# A nanobody paratope on a mixed strand surface of a bacterial sialidase

## The chemical problem

The target is an exo-alpha-sialidase from a Planctomycetaceae bacterium, and the binder is a nanobody, a single antibody domain of 116 residues. The site is built mostly from strands and offers two kinds of chemistry side by side. One part is greasy, with tryptophan, leucine, alanine and valine side chains. The other is crowded with charge, and its arginines lie close to acidic residues. A binder must cover the first part without burying unpaired polar groups, and must meet the second without setting like charges against each other.

The structures and the changes in binding described here are all predicted; none has been measured. Each trial is compared with the working design, the best found so far. A favored variant replaces it, and any other variant is set aside.

Target sequence: MNGPSIAGHATQVAVAWFTRPESRDPQVRLARSQDAGEHFGQVVTIDQERPLGRPAVAVLSDGSAFVCWLRRAAGHSELCAARVVEEGRIATQWTLATVSAGRASGFPRVTADGLAAIVCWTNGNAPDSTVRAVRVSFAR

Starting nanobody sequence: EVQLVESGGGQVETGGSLRLSCQASGSTFSEYFLAWFRQRPGKEREFVATIAAINNIITYGSSVKGRFTISRDNAKSTVYLQMNSLKPEDTAVYYCYARRGIPRSWGQGTQVTVSS

Residues are numbered sequentially along each chain, not by an antibody scheme. On the target, Trp94, Leu96, Ala97, Trp121, Val134 and Val136 supply most of the greasy surface, while Arg71, Arg72, Glu78, Asp47, Glu49 and Arg132 supply much of the charge.

## Position 33 and the Thr95–Ala97 strand

Trial 1 makes one substitution in CDR1, Phe33Leu. In the starting design the binder's Phe33 lies against target residues Thr95, Leu96 and Ala97. The substitution is disfavored by the calculation, and the working design stands. No dependable placement emerges for the variant, so its contacts cannot be read. Leucine is still hydrophobic but smaller than phenylalanine, and in this setting it may cover the patch less fully.

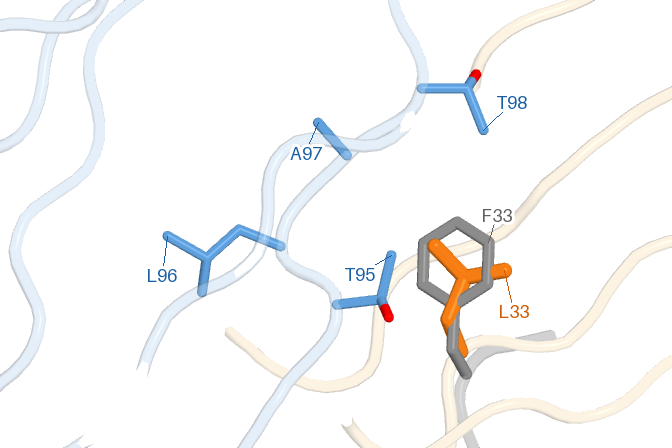
Close-up of Phe33Leu, with the old side chain in gray, the new one in orange and target residues Thr95, Leu96, Ala97 and Thr98 in blue. The close-ups each come from a single predicted structure, whose polar contacts are dashed; a bond that most other predictions lack is treated as absent in the text.

Trial 2 pairs Phe33Asn with Ile102Phe in CDR3. Phe33 has the contacts just described, and the binder's Ile102 rests against the target's Glu49. Predicted binding is reduced, and the working design is unchanged. The variant's position on the target is again unresolved. Asparagine's polar amide is a poor match for Leu96 and Ala97, which probably contributes, but the trial does not separate it from the new phenylalanine at 102.

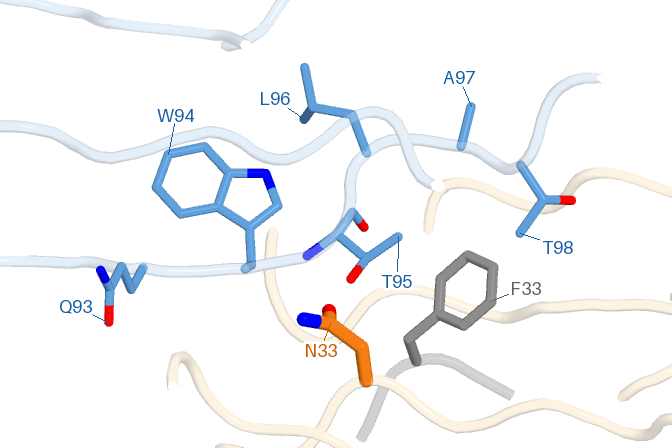
Close-up of Phe33Asn, with target residues Gln93, Trp94, Thr95, Leu96, Ala97 and Thr98.

## The CDR3 tip near Glu49

Trial 3 combines Arg100Gln and Ile102Tyr, both in CDR3. Arg100 has no lasting contact with the target, while Ile102 sits against Glu49. Here predicted affinity rises, and the double variant becomes the working design. Tyr102 keeps the contact with Glu49, and Gln100, like the arginine before it, holds on to nothing in particular. The contacts therefore do not explain the gain. One possibility is that losing a positive charge helps near a surface that carries Arg71 and Arg72.

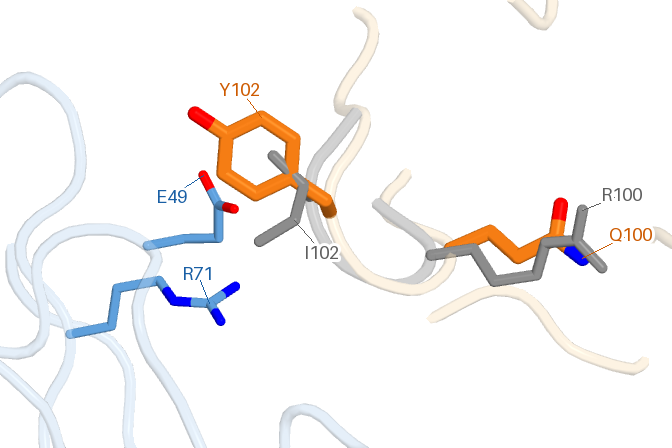
Close-up of Ile102Tyr and Arg100Gln, with target residues Glu49 and Arg71.

Trial 4 returns to CDR1 with Phe33Tyr and also makes the substitution Tyr102Leu. Phe33 now touches Thr95 and Ala97, and Tyr102 lies against Glu49. The pair is strongly disfavored by the calculation, so Phe33 and Tyr102 stay. The model gives no trustworthy arrangement for the variant. Tyrosine would bring a hydroxyl group to a largely hydrophobic patch, and this may be part of the cost, but leucine at 102 could equally be responsible.

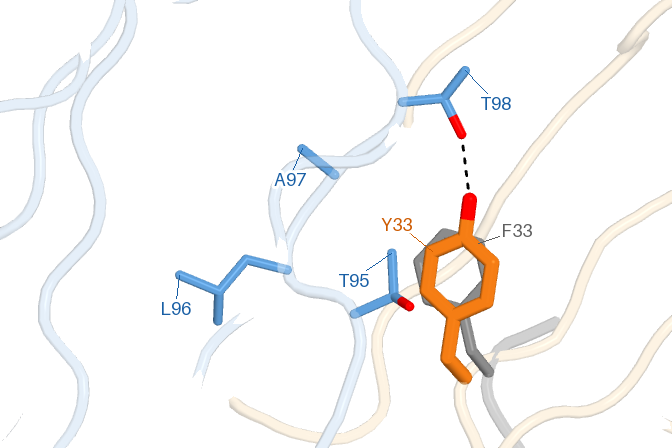
Close-up of Phe33Tyr, with target residues Thr95, Leu96, Ala97 and Thr98.

## Glu78 and the Ser137 backbone

Trial 5 tests Arg99Tyr alone. The binder's Arg99 forms a salt bridge with the target's Glu78, but it also lies close to Arg71, which carries the same charge. With tyrosine in its place, predicted binding is greatly reduced, and Arg99 is retained. The interface of the variant is not reliably resolved. A bulky, rigid ring may be hard to fit in this place, and the lost charge pairing may add to the penalty.

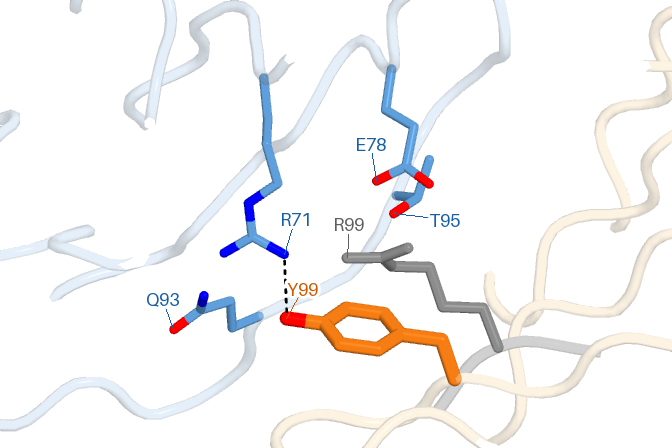
Close-up of Arg99Tyr, with target residues Arg71, Glu78, Gln93 and Thr95.

Trial 6 joins Asn55Asp in CDR2 to Tyr102Leu in CDR3. The side chain of Asn55 hydrogen-bonds to the backbone of the target's Ser137, and Tyr102 still rests on Glu49. Predicted affinity falls sharply, and neither change is kept. Once more the variant has no settled pose to interpret. Aspartate replaces a neutral amide with a negative charge, which may disturb the bond to Ser137. Leucine at 102 has now appeared in two strongly disfavored pairs, a pattern that suggests a useful role for Tyr102 without proving it.

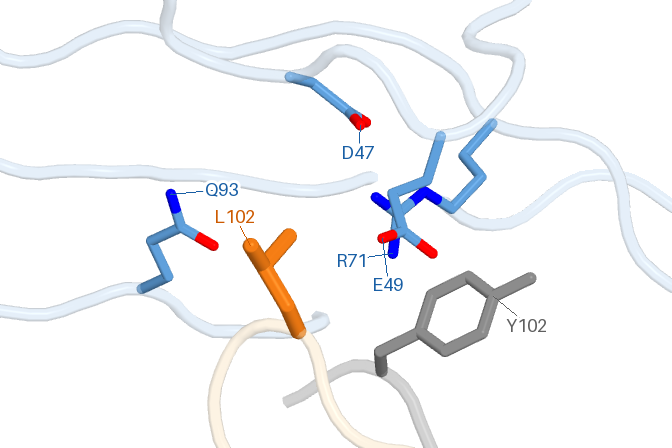
Close-up of Tyr102Leu, with target residues Asp47, Glu49, Arg71 and Gln93.

## CDR2 between Trp94 and Arg132

Trial 7 makes the single substitution Thr59Glu. Thr59 makes only slight contact with the target's Ala97 and Arg132. The calculation strongly disfavors glutamate, and Thr59 remains. This is instructive, because a negative charge near Arg132 might look attractive on paper. The variant's contacts cannot be relied on, so they do not show why the expected attraction fails to help.

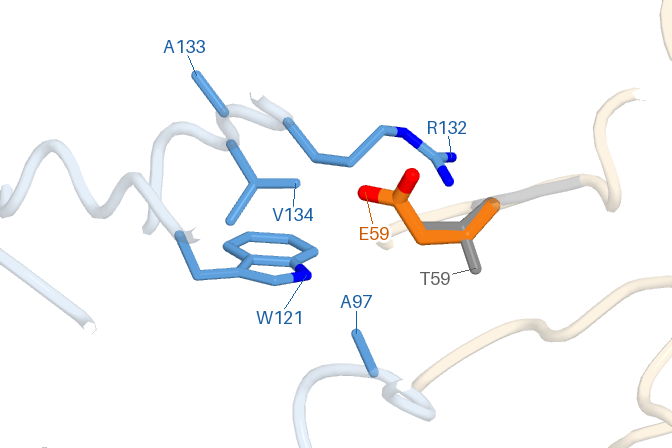
Close-up of Thr59Glu, the variant laid onto the earlier design's pose, with target residues Ala97, Trp121, Arg132, Ala133 and Val134.

Trial 8 replaces two CDR2 isoleucines, with Ile54Asp and Ile57Tyr. Ile54 lies against the target's Trp94 and Val136, and Ile57 against Val134 and Val136. The result is a large drop in predicted binding, and both isoleucines are kept. The variant does not settle into a clear position. Aspartate would set a charge against a hydrophobic surface, a likely source of trouble, although the share due to Tyr57 is unknown.

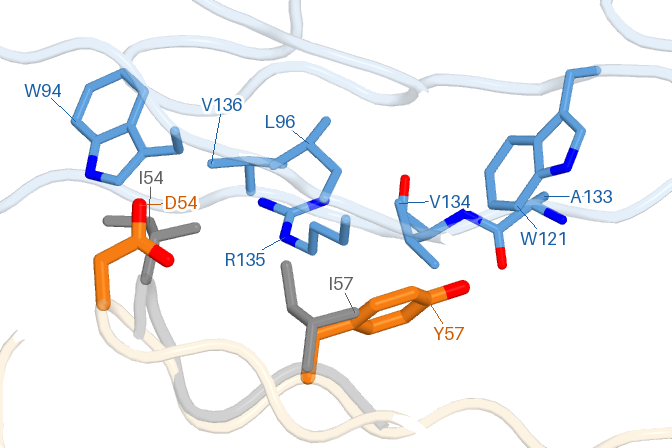
Close-up of Ile57Tyr and Ile54Asp, the variant laid onto the earlier design's pose, with target residues Trp94, Leu96, Trp121, Ala133, Val134, Arg135 and Val136.

Trial 9 brings back Phe33Leu, now with Gln100Pro in CDR3. Phe33 touches Thr95 and Ala97, and Gln100 has no steady partner on the target. The combination is strongly disfavored by the calculation and is not carried forward. Its pose is too uncertain to interpret. Proline restricts the backbone, which may keep CDR3 from adopting a suitable shape, but the trial does not isolate its effect from that of Leu33.

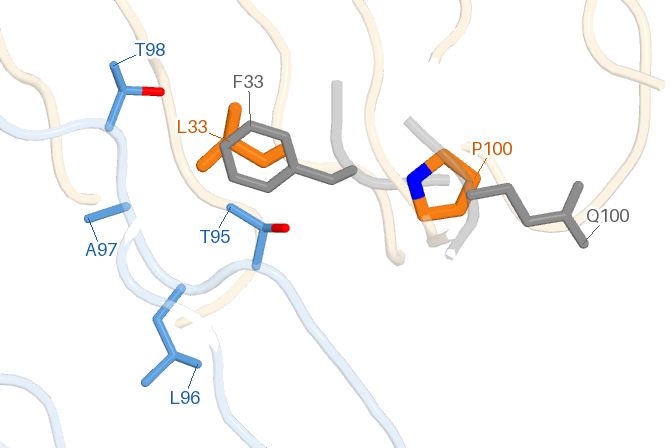
Close-up of Phe33Leu and Gln100Pro, with target residues Thr95, Leu96, Ala97 and Thr98.

Trial 10 revisits position 59 with Thr59Gln. The threonine still has only its light contact with Ala97 and Arg132. This time predicted binding is improved, and Gln59 enters the working design. The longer side chain reaches Trp121 and hydrogen-bonds to Arg132. Glutamine is close to glutamate in size but neutral, so the contrast between the two suggests that this position favors a long polar side chain without a negative charge.

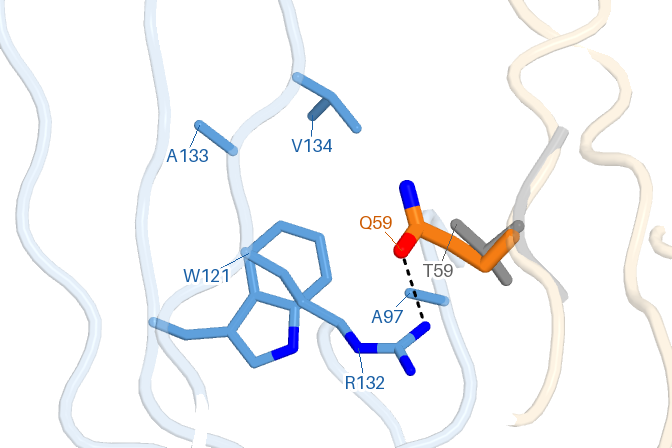
Close-up of Thr59Gln, with target residues Ala97, Trp121, Arg132, Ala133 and Val134.

## CDR3 along Arg71 and Glu78

Trial 11 makes three CDR3 substitutions together: Arg99Ser, Gly101Val and Pro103Asn. Arg99 holds its salt bridge with Glu78 beside the like-charged Arg71, Gly101 only grazes Arg71, and Pro103 has no lasting contact. The triple variant is strongly favored by the calculation and becomes the working design. Ser99 now hydrogen-bonds to Glu78, and the backbone of Val101 bonds to Arg71. Elsewhere in the binder, Tyr97 rests on His76 and Tyr102 hydrogen-bonds to Asp47. On the other side of the ledger, Arg104 comes close to Arg71, and Ala52 loses its contact with Leu96. A small polar side chain at 99 can evidently satisfy Glu78 in this model while removing a positive charge from beside Arg71, a plausible benefit. The three changes are not separated, so none can be credited alone.

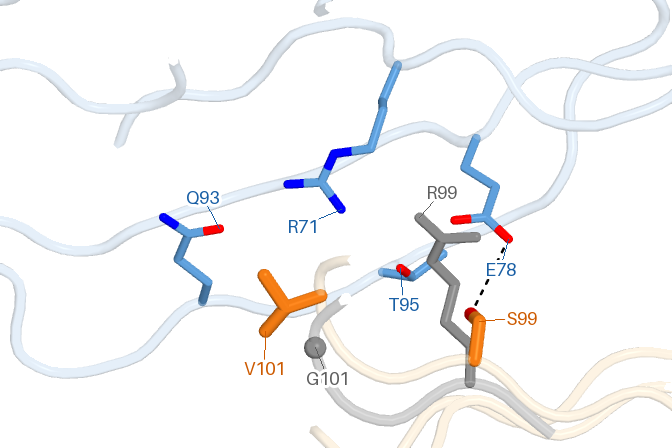
Close-up of Arg99Ser and Gly101Val, with target residues Arg71, Glu78, Gln93 and Thr95.

## CDR2 beside Leu96

Trial 12 pairs Ala52Pro with Asn55Gly. Ala52 lightly touches Thr95 and Leu96, and the side chain of Asn55 hydrogen-bonds to the backbone of Ser137. Predicted affinity falls steeply, and the working design keeps both residues. Pro52 retains only a faint contact with Leu96, and Gly55, with no side chain to offer, loses the bond to Ser137. Gln59 gives up Trp121 and Arg132 for a hydrogen bond to the backbone of Thr98, while Ile57 trades Val136 for Trp121. Proline's rigidity may be what CDR2 tolerates poorly, but this pair cannot settle the point.

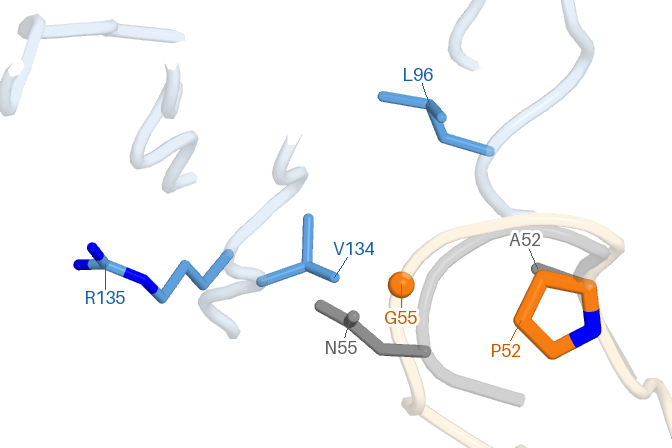
Close-up of Asn55Gly and Ala52Pro, the old binder laid onto the new pose, with target residues Leu96, Val134 and Arg135.

Trial 13 keeps Asn55Gly but pairs it with Phe33Leu. Phe33 now covers Thr95, Leu96, Ala97 and Thr98, and Asn55 has its bond to Ser137. The calculation favors this pair, which becomes the working design. Leu33 still lies against Thr95, Leu96 and Ala97, while Ala52 and Ile54 both gain contact with Leu96 and Thr50 meets Thr98. The Ser137 bond is lost, as are the contacts of Gln59 with Trp121 and Arg132. Those same losses occur in trial 12, so they cannot by themselves account for its poor result. The smaller leucine may let CDR2 settle closer to Leu96, though the two substitutions are not tested apart in this setting.

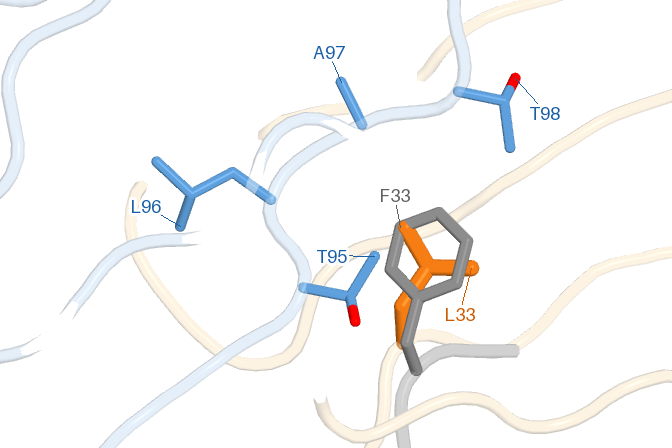
Close-up of Phe33Leu, with target residues Thr95, Leu96, Ala97 and Thr98.

## Both loops across the central strands

Trial 14 combines Ile58Asp in CDR2 with Val101Tyr in CDR3. Ile58 bonds to Arg132 through its backbone. Val101 lies against Cys80, Gln93 and Trp94, and its backbone bonds to Thr95. Predicted binding is greatly reduced, and both original residues stay. Yet Asp58 keeps its backbone bond, and Tyr101 adds contacts with Ile46, Trp69 and Arg71. Against these gains, the side chain of Gln100 loses its hydrogen bond to the Gln93 backbone, and Tyr102 leaves Asp47. The bulk of Tyr101 may displace its neighbors, but the contacts do not fully explain so large a fall.

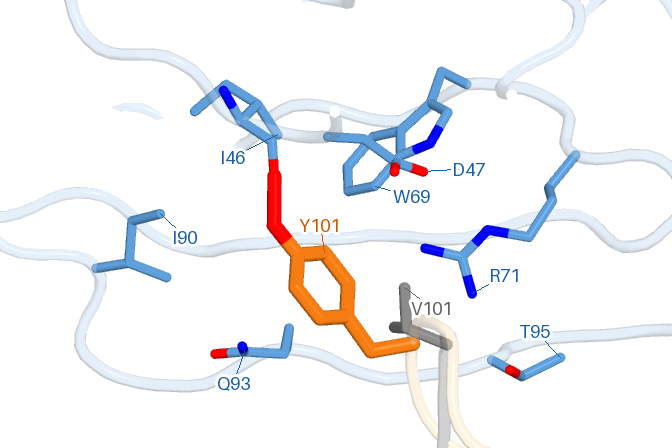
Close-up of Val101Tyr, with target residues Ile46, Asp47, Trp69, Arg71, Ile90, Gln93 and Thr95.

Trial 15 makes three substitutions: Glu31Val in CDR1, Ile54Pro in CDR2 and Tyr97Arg in CDR3. Glu31 lightly touches Thr92 and Trp94, Ile54 lies against Trp94, Leu96 and Val136, and Tyr97 both rests on Glu78 and hydrogen-bonds to it. The set is strongly disfavored by the calculation, and the working design is unchanged. No clear interface is predicted for the variant. Two well-used contact residues are replaced at once, which probably matters, but the cost cannot be divided among the three.

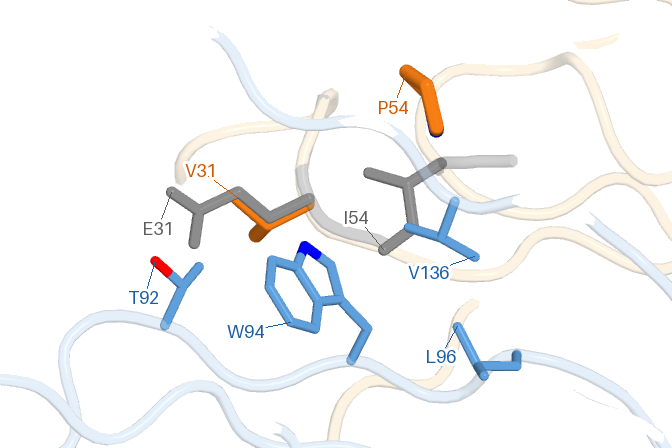
Close-up of Ile54Pro and Glu31Val, the variant laid onto the earlier design's pose, with target residues Thr92, Trp94, Leu96 and Val136.

The best design overall is therefore the one adopted in trial 13, and the calculation strongly favors it over the starting nanobody.

Final nanobody sequence: EVQLVESGGGQVETGGSLRLSCQASGSTFSEYLLAWFRQRPGKEREFVATIAAIGNIIQYGSSVKGRFTISRDNAKSTVYLQMNSLKPEDTAVYYCYASQVYNRSWGQGTQVTVSS

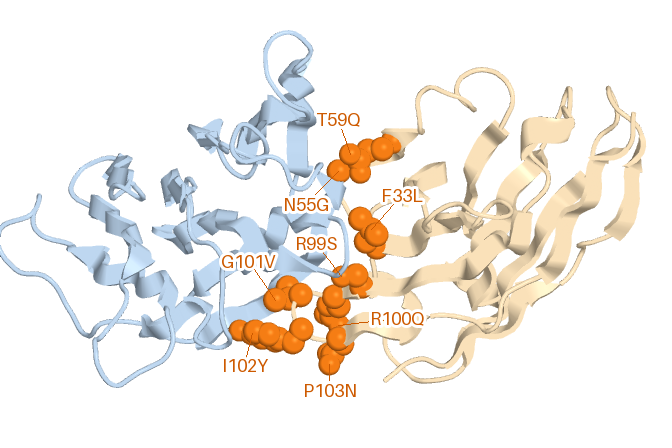
The whole final complex, with the target in pale blue, the binder in pale orange and the side chains that differ from the start shown as orange spheres.

## What this target wants from a binder

The predictions favor a hydrophobic CDR1 and CDR2 surface over the target's Trp94, Leu96, Ala97, Val134 and Val136. In the final model, binder residues Leu33, Ala52, Ile54 and Ile57 supply it. Position 33 depends on its surroundings: leucine is disfavored alone in the starting design but favored later alongside Gly55. At position 59 a long, neutral, polar side chain suits the surface, and the contrast between glutamine and glutamate is the cleanest lesson here.

CDR3 carries the polar half of the interface. Tyr97, Ser99 and Arg104 all engage Glu78, with Arg104 now forming the salt bridge that Arg99 once made. The side chain of Gln100 bonds to the Gln93 backbone, Val101 fits beside Trp94, and Tyr102 lies near Asp47, Glu49 and Arg71. Serine at 99 appears only in a favored group of three, whereas tyrosine there is strongly disfavored on its own in an earlier form of the loop.

The predictions advise against a negative charge at position 59, and more tentatively at 54, 55 and 58, where aspartate appears only in disfavored combinations. Proline at 52, 54 or 100 deserves similar caution, since it too is never tested alone. Finally, more contacts do not guarantee a better prediction, as Tyr101 shows. What seems to matter is whether the neighboring residues keep theirs.